Edits to an antibody Fv against a lipocalin-like domain protein

The target was a lipocalin-like domain-containing protein from an unclassified Undibacterium.

Target (residues cited without a chain label): MLALMVICPGYAFSLESAIKDKEQLLIGTWLKGLTAEIAALSADKLALYKSSSPLGEVVQYKADHSFVMYPPCGKKAEDLRKLGLSFIEGTWKINDAGDLVSEVSNKGKVFTQVSKIDWINEQLVLTIGKPGTGDRMGKYFGKFPPQCS

Starting Fv (VH and VL, each numbered sequentially): VH: EVQLQESGPSLVKPSQTLSLTCSVTGDSISLHEWSWIRKFPGNKLEYMGYIDRLGLTRYHPSLKSRISITRDTSKNQYYLQLNSVTTEDTATYYCASDGLDVWGAGTTVTVSS VL: DIVLTQSPATLSVTPGDSVSLSCRASQSVMFFLHWYQQKSHESPRLLIKYADALESGIPSRFSGSGSGTDFTLSINSVETEDFGMYFCQQDNSFPYTFGGGTKLEIK

Co-folded model of the target and the binder:
């Protein structure tokens, strides 16, 4: 049993390094909903989309393997605030397949979500289902936590 | 209060383009995300896609090659185009506000030769 | 795509009965599950948002419960105006999907 757990040193370092590299790329603050069309906006429009009154969800993945997500500004944020859901918190990890595993708790229940991670032109793409349906995320440079004005 | 109303043809021939308009009153369409949904015979609902506050779109993967959602903020309208229709596109088409909390009355479109 | 399976397909009841409608997701949608009513020749009407939050103007005899993959819409003491179709809908992941519906009909 334990002898089967011995992995070639080169293989073990390669897998661990690949996971750590994905973690380093993920750590940061992201604005969700960045499609290819949004990424092609002029610099001033793109900055507005990424600003402190964001039109999409803002998620921060932290080095301590926690995350927090804020809803887009506007009616959705107001509705969720009234429900006591001004933000969602949880934990994350990268599994051996290189996928993002997220755990969220709400009202004493824990939810686990597995997402494929892709990188396209400095955009994070998280896909739960069919390939090509993933949410594109770009780096967020506005105030954190985001404020809706 | 927000109100939505669909308009367009009730009959479209196969291989043609289905074009529908959603007219919105009570709010500016530039402030929200707007959706198209359809209901097939047999009560099966399909979420077709949306247009966001910047006019950018996301489409159901099965429709991506044929669908276009656009808007005209000066008219407070947004539009559905569905190319190359077949009889399987016969449905009642709805426009809806973000969160799908306000729906139009629906318009029934038959695709038939 | 996340498949939402509603059961039963048809539920025949007498006004005054209390009923529960089931919606099961093929994978977790956490709490991003919403309930709609659609009567004949009408557009869908939002009843419950986020599994259990009653929409403004909806009678308190409607309630929602559940999370993850298993959700329930309950109607306490069905009234004649409640007959029609009921759909669940998820917006946890794109494409957003609807259940196949439950028809609530008079016995």
């Amino acid at each position: 049993m334990l002898a089967l757990m011995v992995i070639c040193p080169g293989y073990a370092f390669s897998l661990e390094s690949a996971i750590k590299d994905k973690e380093q790329l993920l750590i940061g603050t992201w604005l969700k909903g960045l499609t290819a069309e949004i990424a092609a906006l002029s610099a001033d429009k793109l900055a507005l989309y990424k600003s402190s009154s964001p039109l999409g969800e803002v998620v921060q993945y932290k080095a301590d393997h926690s995350f927090v997500m804020y809803p887009p500004c506007g009616k959705k944020a107001e509705d969720l605030r009234k429900l006591g859901l001004s933000f969602i918190e949880g934990t994350w990890k990268i599994n051996d397949a290189g996928d993002l595993v997220s755990e969220v708790s709400n009202k004493g229940k824990v939810f686990t979500q597995v997402s494929k991670i892709d990188w396209i032109n400095e955009q994070l793409v998280l896909t739960i289902g069919k390939p090509g349906t993933g949410d594109r995320m770009g780096k967020y440079f506005g105030k954190f936590p985001p404020q809706c004005s | 209060e927000v109100q939505l109303q669909e308009s367009g043809p009730s009959l479209v021939k196969p291989s043609q383009t289905l074009s529908l308009t959603c007219s919105v009153t009570g709010d500016s369409i530039s402030l929200h995300e707007w959706s198209w949904i359809r209901k097939f015979p047999g009560n099966k609902l399909e979420y077709m896609g949306y247009i966001d506050r910047l006019g950018l779109t996301r489409y159901h993967p099965s429709l991506k090659s044929r669908i276009s959602i656009t808007r005209d903020t000066s008219k407070n309208q947004y539009y559905l185009q569905l190319n190359s229709v077949t009889t399987e596109d016969t449905a009642t088409y709805y426009c809806a506000s973000d969160g799908l909390d306000v729906w139009g009355a629906g318009t029934t479109v038959t695709v038939s030769s | 795509d996340i498949v939402l399976t509603q059961s039963p397909a048809t539920l025949s009841v007498t006004p005054g009965d209390s009923v529960s409608l089931s919606c099961r997701a093929s994978q977790s949608v956490m709490f991003f599950l919403h309930w709609y009513q659609q009567k004949s020749h009408e557009s869908p009407r939002l009843l419950i948002k986020y599994a259990d939050a009653l929409e403004s103007g909806i009678p308190s005899r409607f309630s929602g419960s559940g999370s993850g993959t298993d959700f329930t819409l309950s109607i306490n003491s069905v009234e004649t105006e409640d007959f029609g179709m009921y759909f669940c809908q998820q917006d946890n992941s794109f494409p957003y999907t609807f259940g196949g519906g439950t028809k609530l009909e008079i016995k």

All structures and outcomes below are model predictions, untested by experiment.

1. VL V29F changed a CDR-L1 residue without stable target contact, and VL P95L a CDR-L3 proline that grazed T133. Against the starting Fv, the variant was predicted to bind much tighter and became the working design. The phenylalanine only brushed F111, T112 and Q113, while the leucine packed against T133. VL F31 also gained F111 and VL F32 gained M69, suggesting a better-seated CDR-L1.

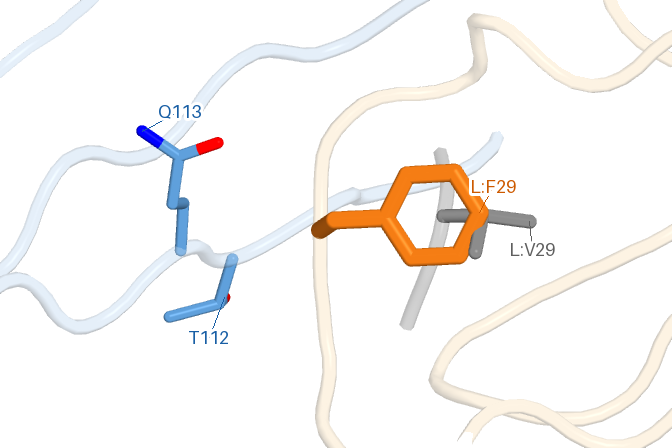
VL V29F near T112 and Q113, with the old side chain gray, the new one orange and target residues blue. Dashes in these pictures mark polar contacts in a single prediction; the text goes by what most predictions agree on, which may be fewer bonds.

2. VH R58H replaced a salt-bridge partner of D135, and VL Q27D, F32M and N92M replaced residues touching, respectively, I128, the M69/K76/I88 patch and Q113. Versus the working design, this variant was predicted to be the weaker binder. The aspartate lost contact and the other replacements barely reached the target, so lost packing and polar bonds could both have contributed.

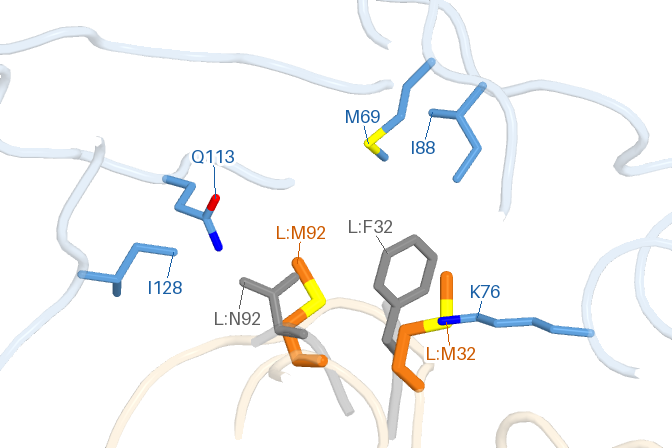
VL F32M and N92M with M69, K76, I88, Q113 and I128.

3. VH D101Y altered a CDR-H3 aspartate paired with K75 but close to the like-charged D79. VL M30F changed a residue lying against S102, V104 and Q113, and VL S93N one that skimmed D135. These edits yielded a tighter predicted binder and were carried forward. The tyrosine lay against K75 and hydrogen-bonded to D79, the phenylalanine added M69 and F111, and the asparagine bonded to the I128 backbone. Fuller coverage of the hydrophobic strand surface plausibly helped, though no edit was isolated.

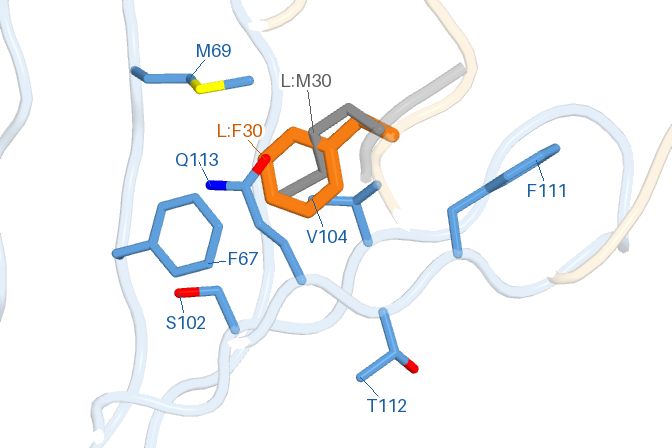
VL M30F among F67, M69, S102, V104, F111, T112 and Q113.

4. VH L54E and Y101F changed residues contacting L48/Y49/L55 and K75/D79, respectively. VL F29I altered a residue backbone-bonded to T112, and VL F32G one resting on M69 and I88. The predicted strength of binding shrank sharply. No reliable pose emerged, so any explanation is tentative, but charge in a hydrophobic patch and removal of an aromatic ring were both potentially costly.

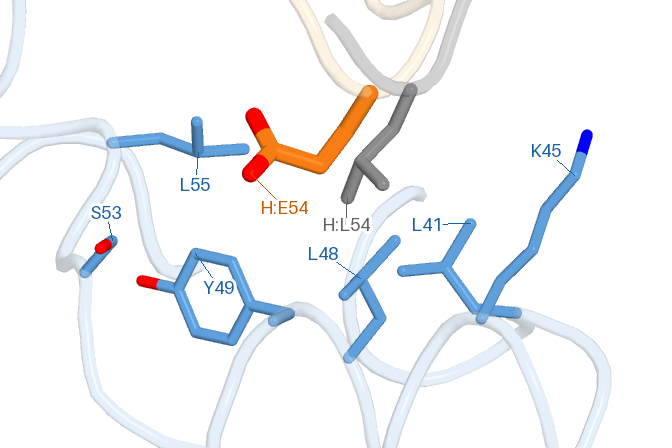
VH L54E, overlaid on the earlier pose, near K45, L48, Y49 and L55.

5. VH R53T replaced an arginine touching L55 and the S53 backbone. VH Y101D, VL F29V and VL F30M restored the starting residues beside K75/D79, T112 and the M69/F111 patch. Compared with the working design, the variant was expected to bind more weakly. The pose shifted, the threonine and valine made little or no contact, and the methionine kept only F111. Reduced CDR-L1 packing was a likely contributor.

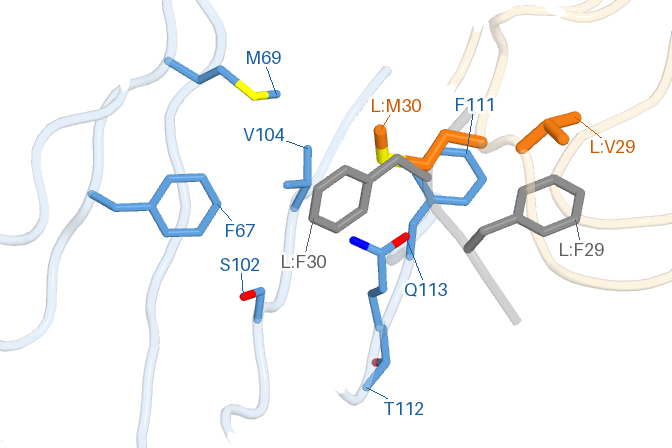
VL F30M and F29V near M69, V104, F111, T112 and Q113.

6. VH R53P changed the same arginine, VH D98N a residue grazing G74 and K75, and VL N93D the asparagine bonded to I128. Versus the working design, this was predicted to be about as good a binder, and it was not adopted. The proline kept L55, but both side-chain bonds to the target backbone disappeared. They may have been dispensable, or offset by VL N92 regaining a bond to Q113.

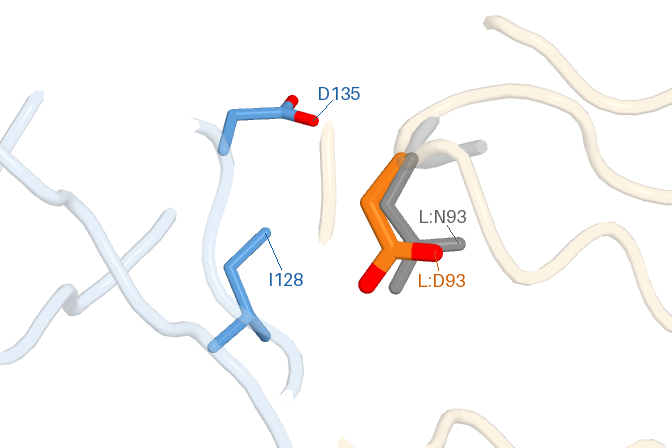
VL N93D beside I128 and D135.

7. VL S28Q and F29Y changed two residues bonded to the T112 backbone, and VL F31T a ring contacting L85, I88, V104, N106 and F111. Together they yielded a far looser predicted binder. In a shifted pose, the glutamine kept its bond and the tyrosine met Q113, but the threonine held no stable contact. It was probably too small and polar for the site.

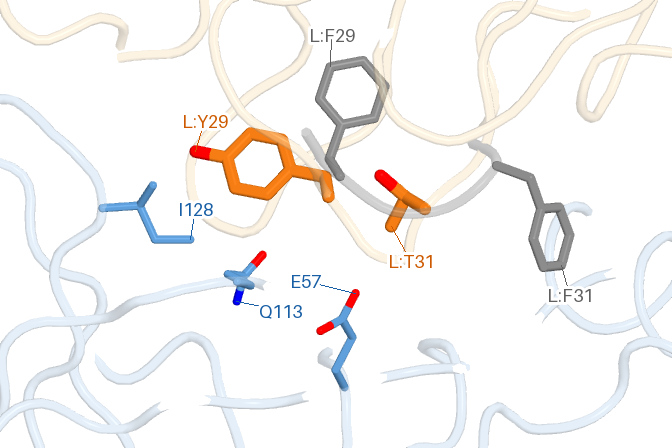
VL F31T and F29Y with E57, Q113 and I128, the old binder overlaid on the new pose.

8. VH G55D and VL A51L changed CDR-H2 and CDR-L2 positions without lasting target contacts. The predicted strength of binding persisted, and the working design was retained. The aspartate formed a salt bridge with K45 and the leucine reached F111. Meanwhile VL F71 lost F111 and VL N93 lost its packing on I128, perhaps cancelling the gains.

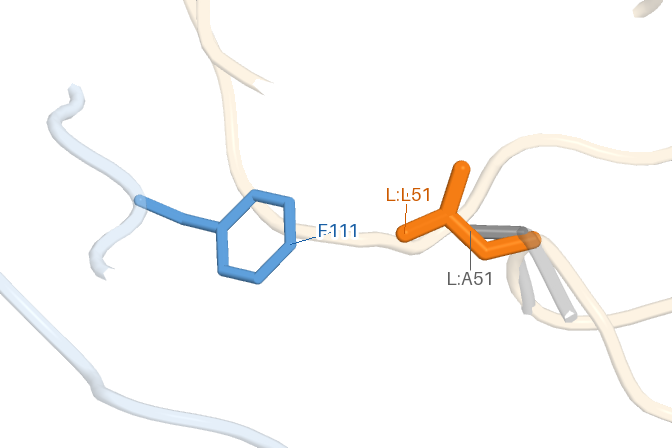
VL A51L beside F111.

9. VH R53W and D98E changed the residues beside S53/L55 and G74/K75, while VL F30R replaced the ring spanning M69, S102, V104, F111 and Q113. Against the working design, the variant was predicted to bind far more weakly. The tryptophan kept L55 and the glutamate stayed marginal. The arginine left the patch, pairing with E57 near the like-charged K32, apparently a poor exchange for hydrophobic burial.

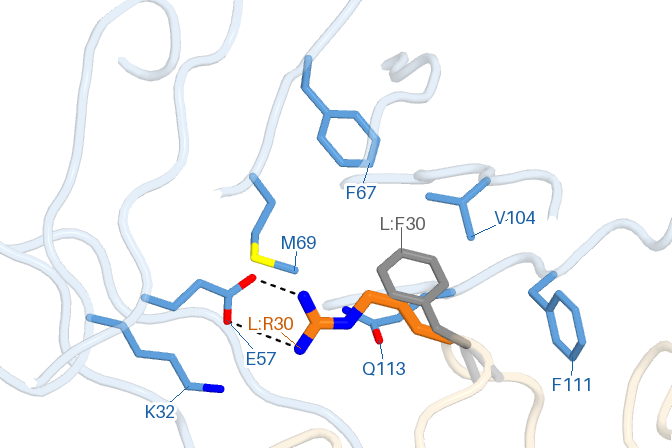
VL F30R with K32, E57, M69, V104 and F111.

10. VH L54I altered the leucine against L48, Y49 and L55, and VL A53D an alanine against L83. Versus the working design, the variant was the weaker binder in the prediction. The isoleucine lost Y49, although VH L56 picked it up. The aspartate stayed against L83, where shedding water beside a nonpolar side chain may have been costly.

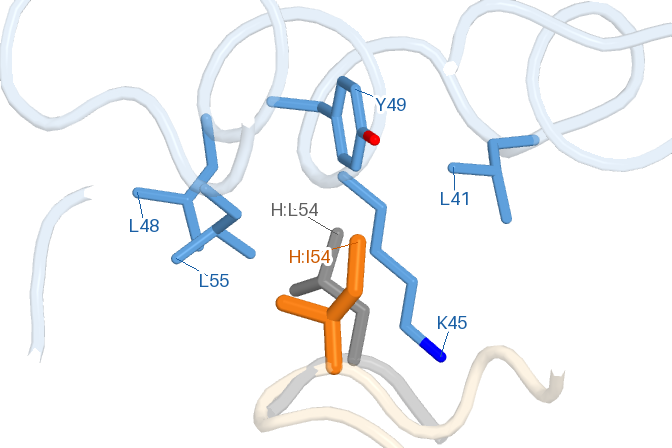
VH L54I among L41, K45, L48, Y49 and L55.

11. VL F31H changed the ring in the L85/I88/F111 patch, VL A53Y the neighbor of L83, and VL N92E a residue brushing K32, Q113 and I128. These edits yielded a much looser modelled binder. The tyrosine added L85 and the glutamate bonded to Q113, but the histidine lost stable contact. A smaller, more polar ring seemed a poor substitute for phenylalanine.

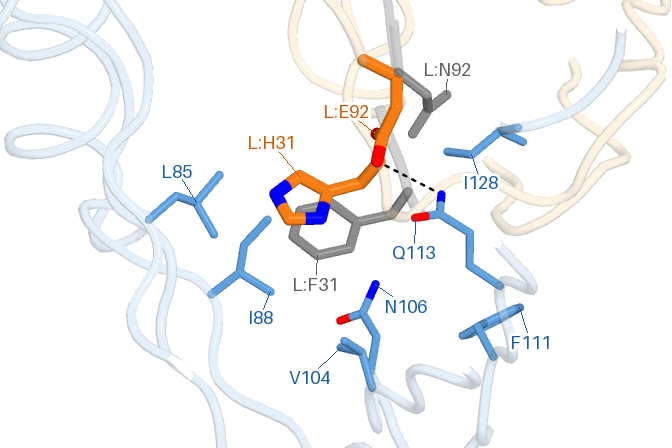
VL F31H and N92E with L85, I88, V104, F111 and Q113.

12. VH D52F changed a residue grazing L55, VH R58E the partner of D135, and VL F30L and F31Y the two rings sharing V104 and F111. Predicted binding strength fell steeply. The new phenylalanine packed against L55, but the salt bridge vanished, the leucine lost M69 and S102, and the tyrosine lost L85 and V104. Even conservative CDR-L1 replacements appeared to fit less well, although the charge reversal confounded the comparison.

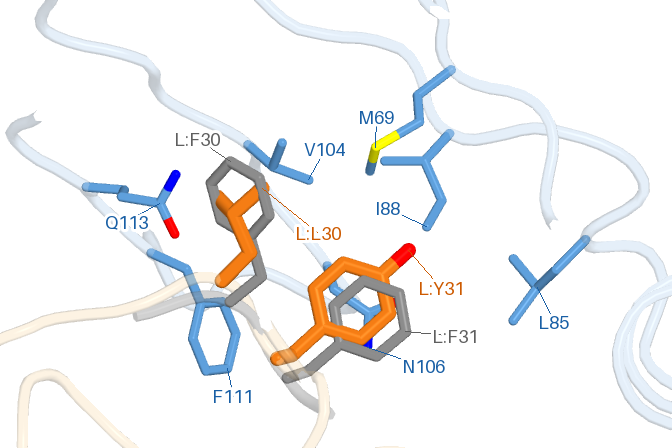
VL F30L and F31Y with M69, L85, I88, V104 and F111.

13. VL F31L, F32R and Y50H replaced aromatics covering L85/I88/F111, M69/I88 and L80/L83, respectively, and VL N92H changed a marginal neighbor of Q113. Against the working design, the variant was expected to bind much more weakly. The pose moved, and among the replacements only VL H50 packed firmly, against L80. Dismantling the aromatic cluster was the likely cause.

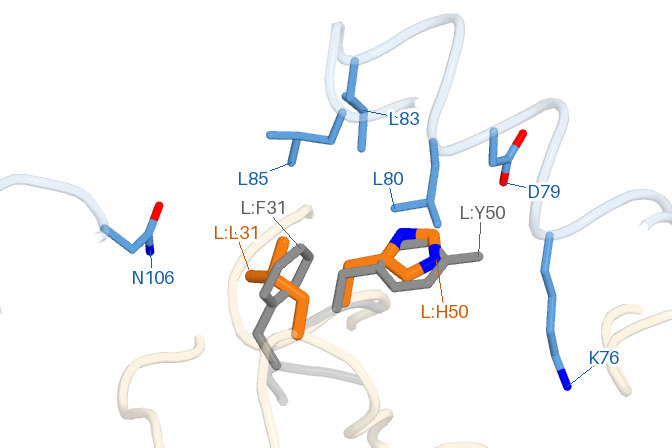
VL F31L and Y50H near L80, L83, L85 and N106, the old binder overlaid on the new pose.

14. VH L56I changed a residue against L41, VH Y101D the tyrosine at K75/D79, VL F29V the neighbor of T112, and VL F31R the ring between L85 and F111. Versus the working design, this was predicted to be by far the weaker binder. The isoleucine added Y49 and the aspartate paired with K75, but the valine lost contact. The arginine kept only L85 and approached K107, probably adding repulsion to lost packing.

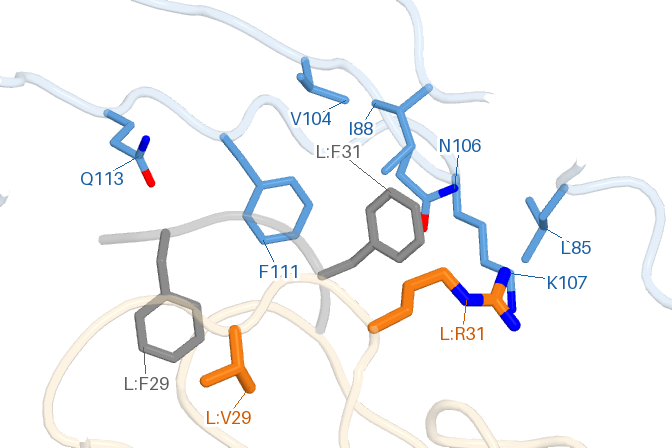
VL F31R and F29V with L85, I88, K107, F111 and Q113.

15. VH Y101N and VL F29L changed the residues at K75/D79 and T112, while VL D91S and F94M replaced the salt-bridge partner of K76 and a ring against T133. They yielded a much looser predicted binder. The asparagine only grazed K75, the serine offered a backbone bond to K76, and the leucine and methionine lacked stable contacts. Several losses probably accumulated.

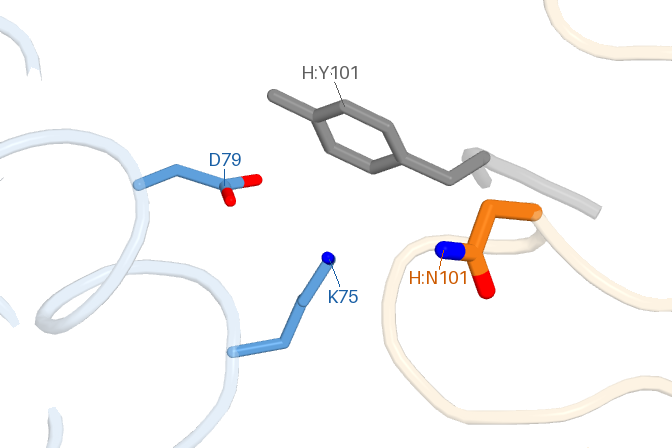
VH Y101N beside K75 and D79.

16. VH D52N, L54I and G55D changed CDR-H2 residues that respectively grazed L55, lay against L48/Y49/L55 and made no stable contact. VH Y101D again replaced the tyrosine at K75/D79. The predicted strength of binding grew, and the edits were kept. The asparagine lacked stable contact, the isoleucine added K45, and VH D55 and D101 paired with K45 and K75. All but VH D52N had appeared in variants that did not improve, so their value may depend on context.

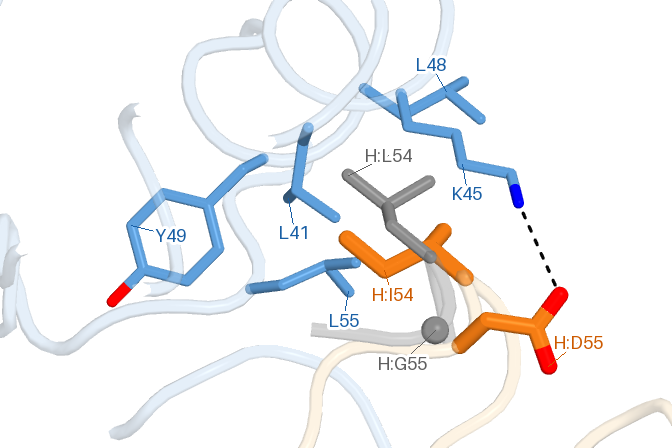
VH L54I and G55D among L41, K45, L48, Y49 and L55.

This variant was the best overall and was predicted to bind far more tightly than the start. It carried VH D52N, L54I and G55D with VL V29F, M30F, S93N and P95L.

Final Fv: VH: EVQLQESGPSLVKPSQTLSLTCSVTGDSISLHEWSWIRKFPGNKLEYMGYINRIDLTRYHPSLKSRISITRDTSKNQYYLQLNSVTTEDTATYYCASDGLDVWGAGTTVTVSS VL: DIVLTQSPATLSVTPGDSVSLSCRASQSFFFFLHWYQQKSHESPRLLIKYADALESGIPSRFSGSGSGTDFTLSINSVETEDFGMYFCQQDNNFLYTFGGGTKLEIK

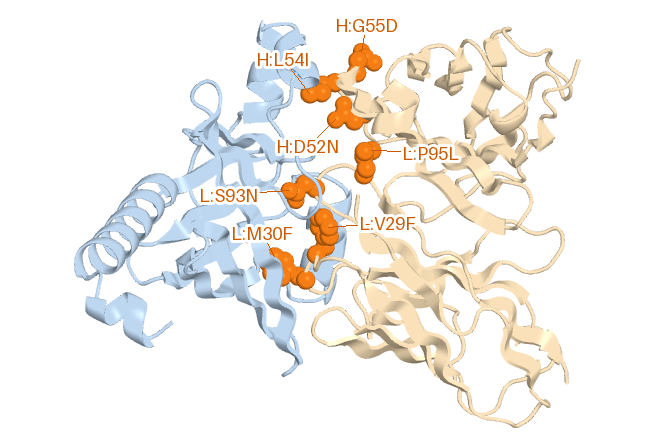
The final complex, with the target pale blue, the binder pale orange and side chains differing from the start as orange spheres.

The predictions favored phenylalanines at VL 30, 31 and 32, covering the hydrophobic surface of M69, L85, I88, V104 and F111. Every variant replacing one fared worse, and those replacing VL F31 far worse, although other edits always accompanied these changes. Phenylalanine was also preferred at VL 29, where it may support the loop. VL Y50 and A53 suited L80 and L83, while leucine or isoleucine at VH 54 suited L48, Y49 and L55.

Around these patches, the favored design placed acids opposite lysines: VH D55 at K45, VH D101 at K75, VL D52 at K107 and VL D91 at K76. VH 101 also accommodated tyrosine. The predictions argued against shrinking the CDR-L1 aromatics, putting polar or charged groups into the hydrophobic patches, or trading that packing for a salt bridge.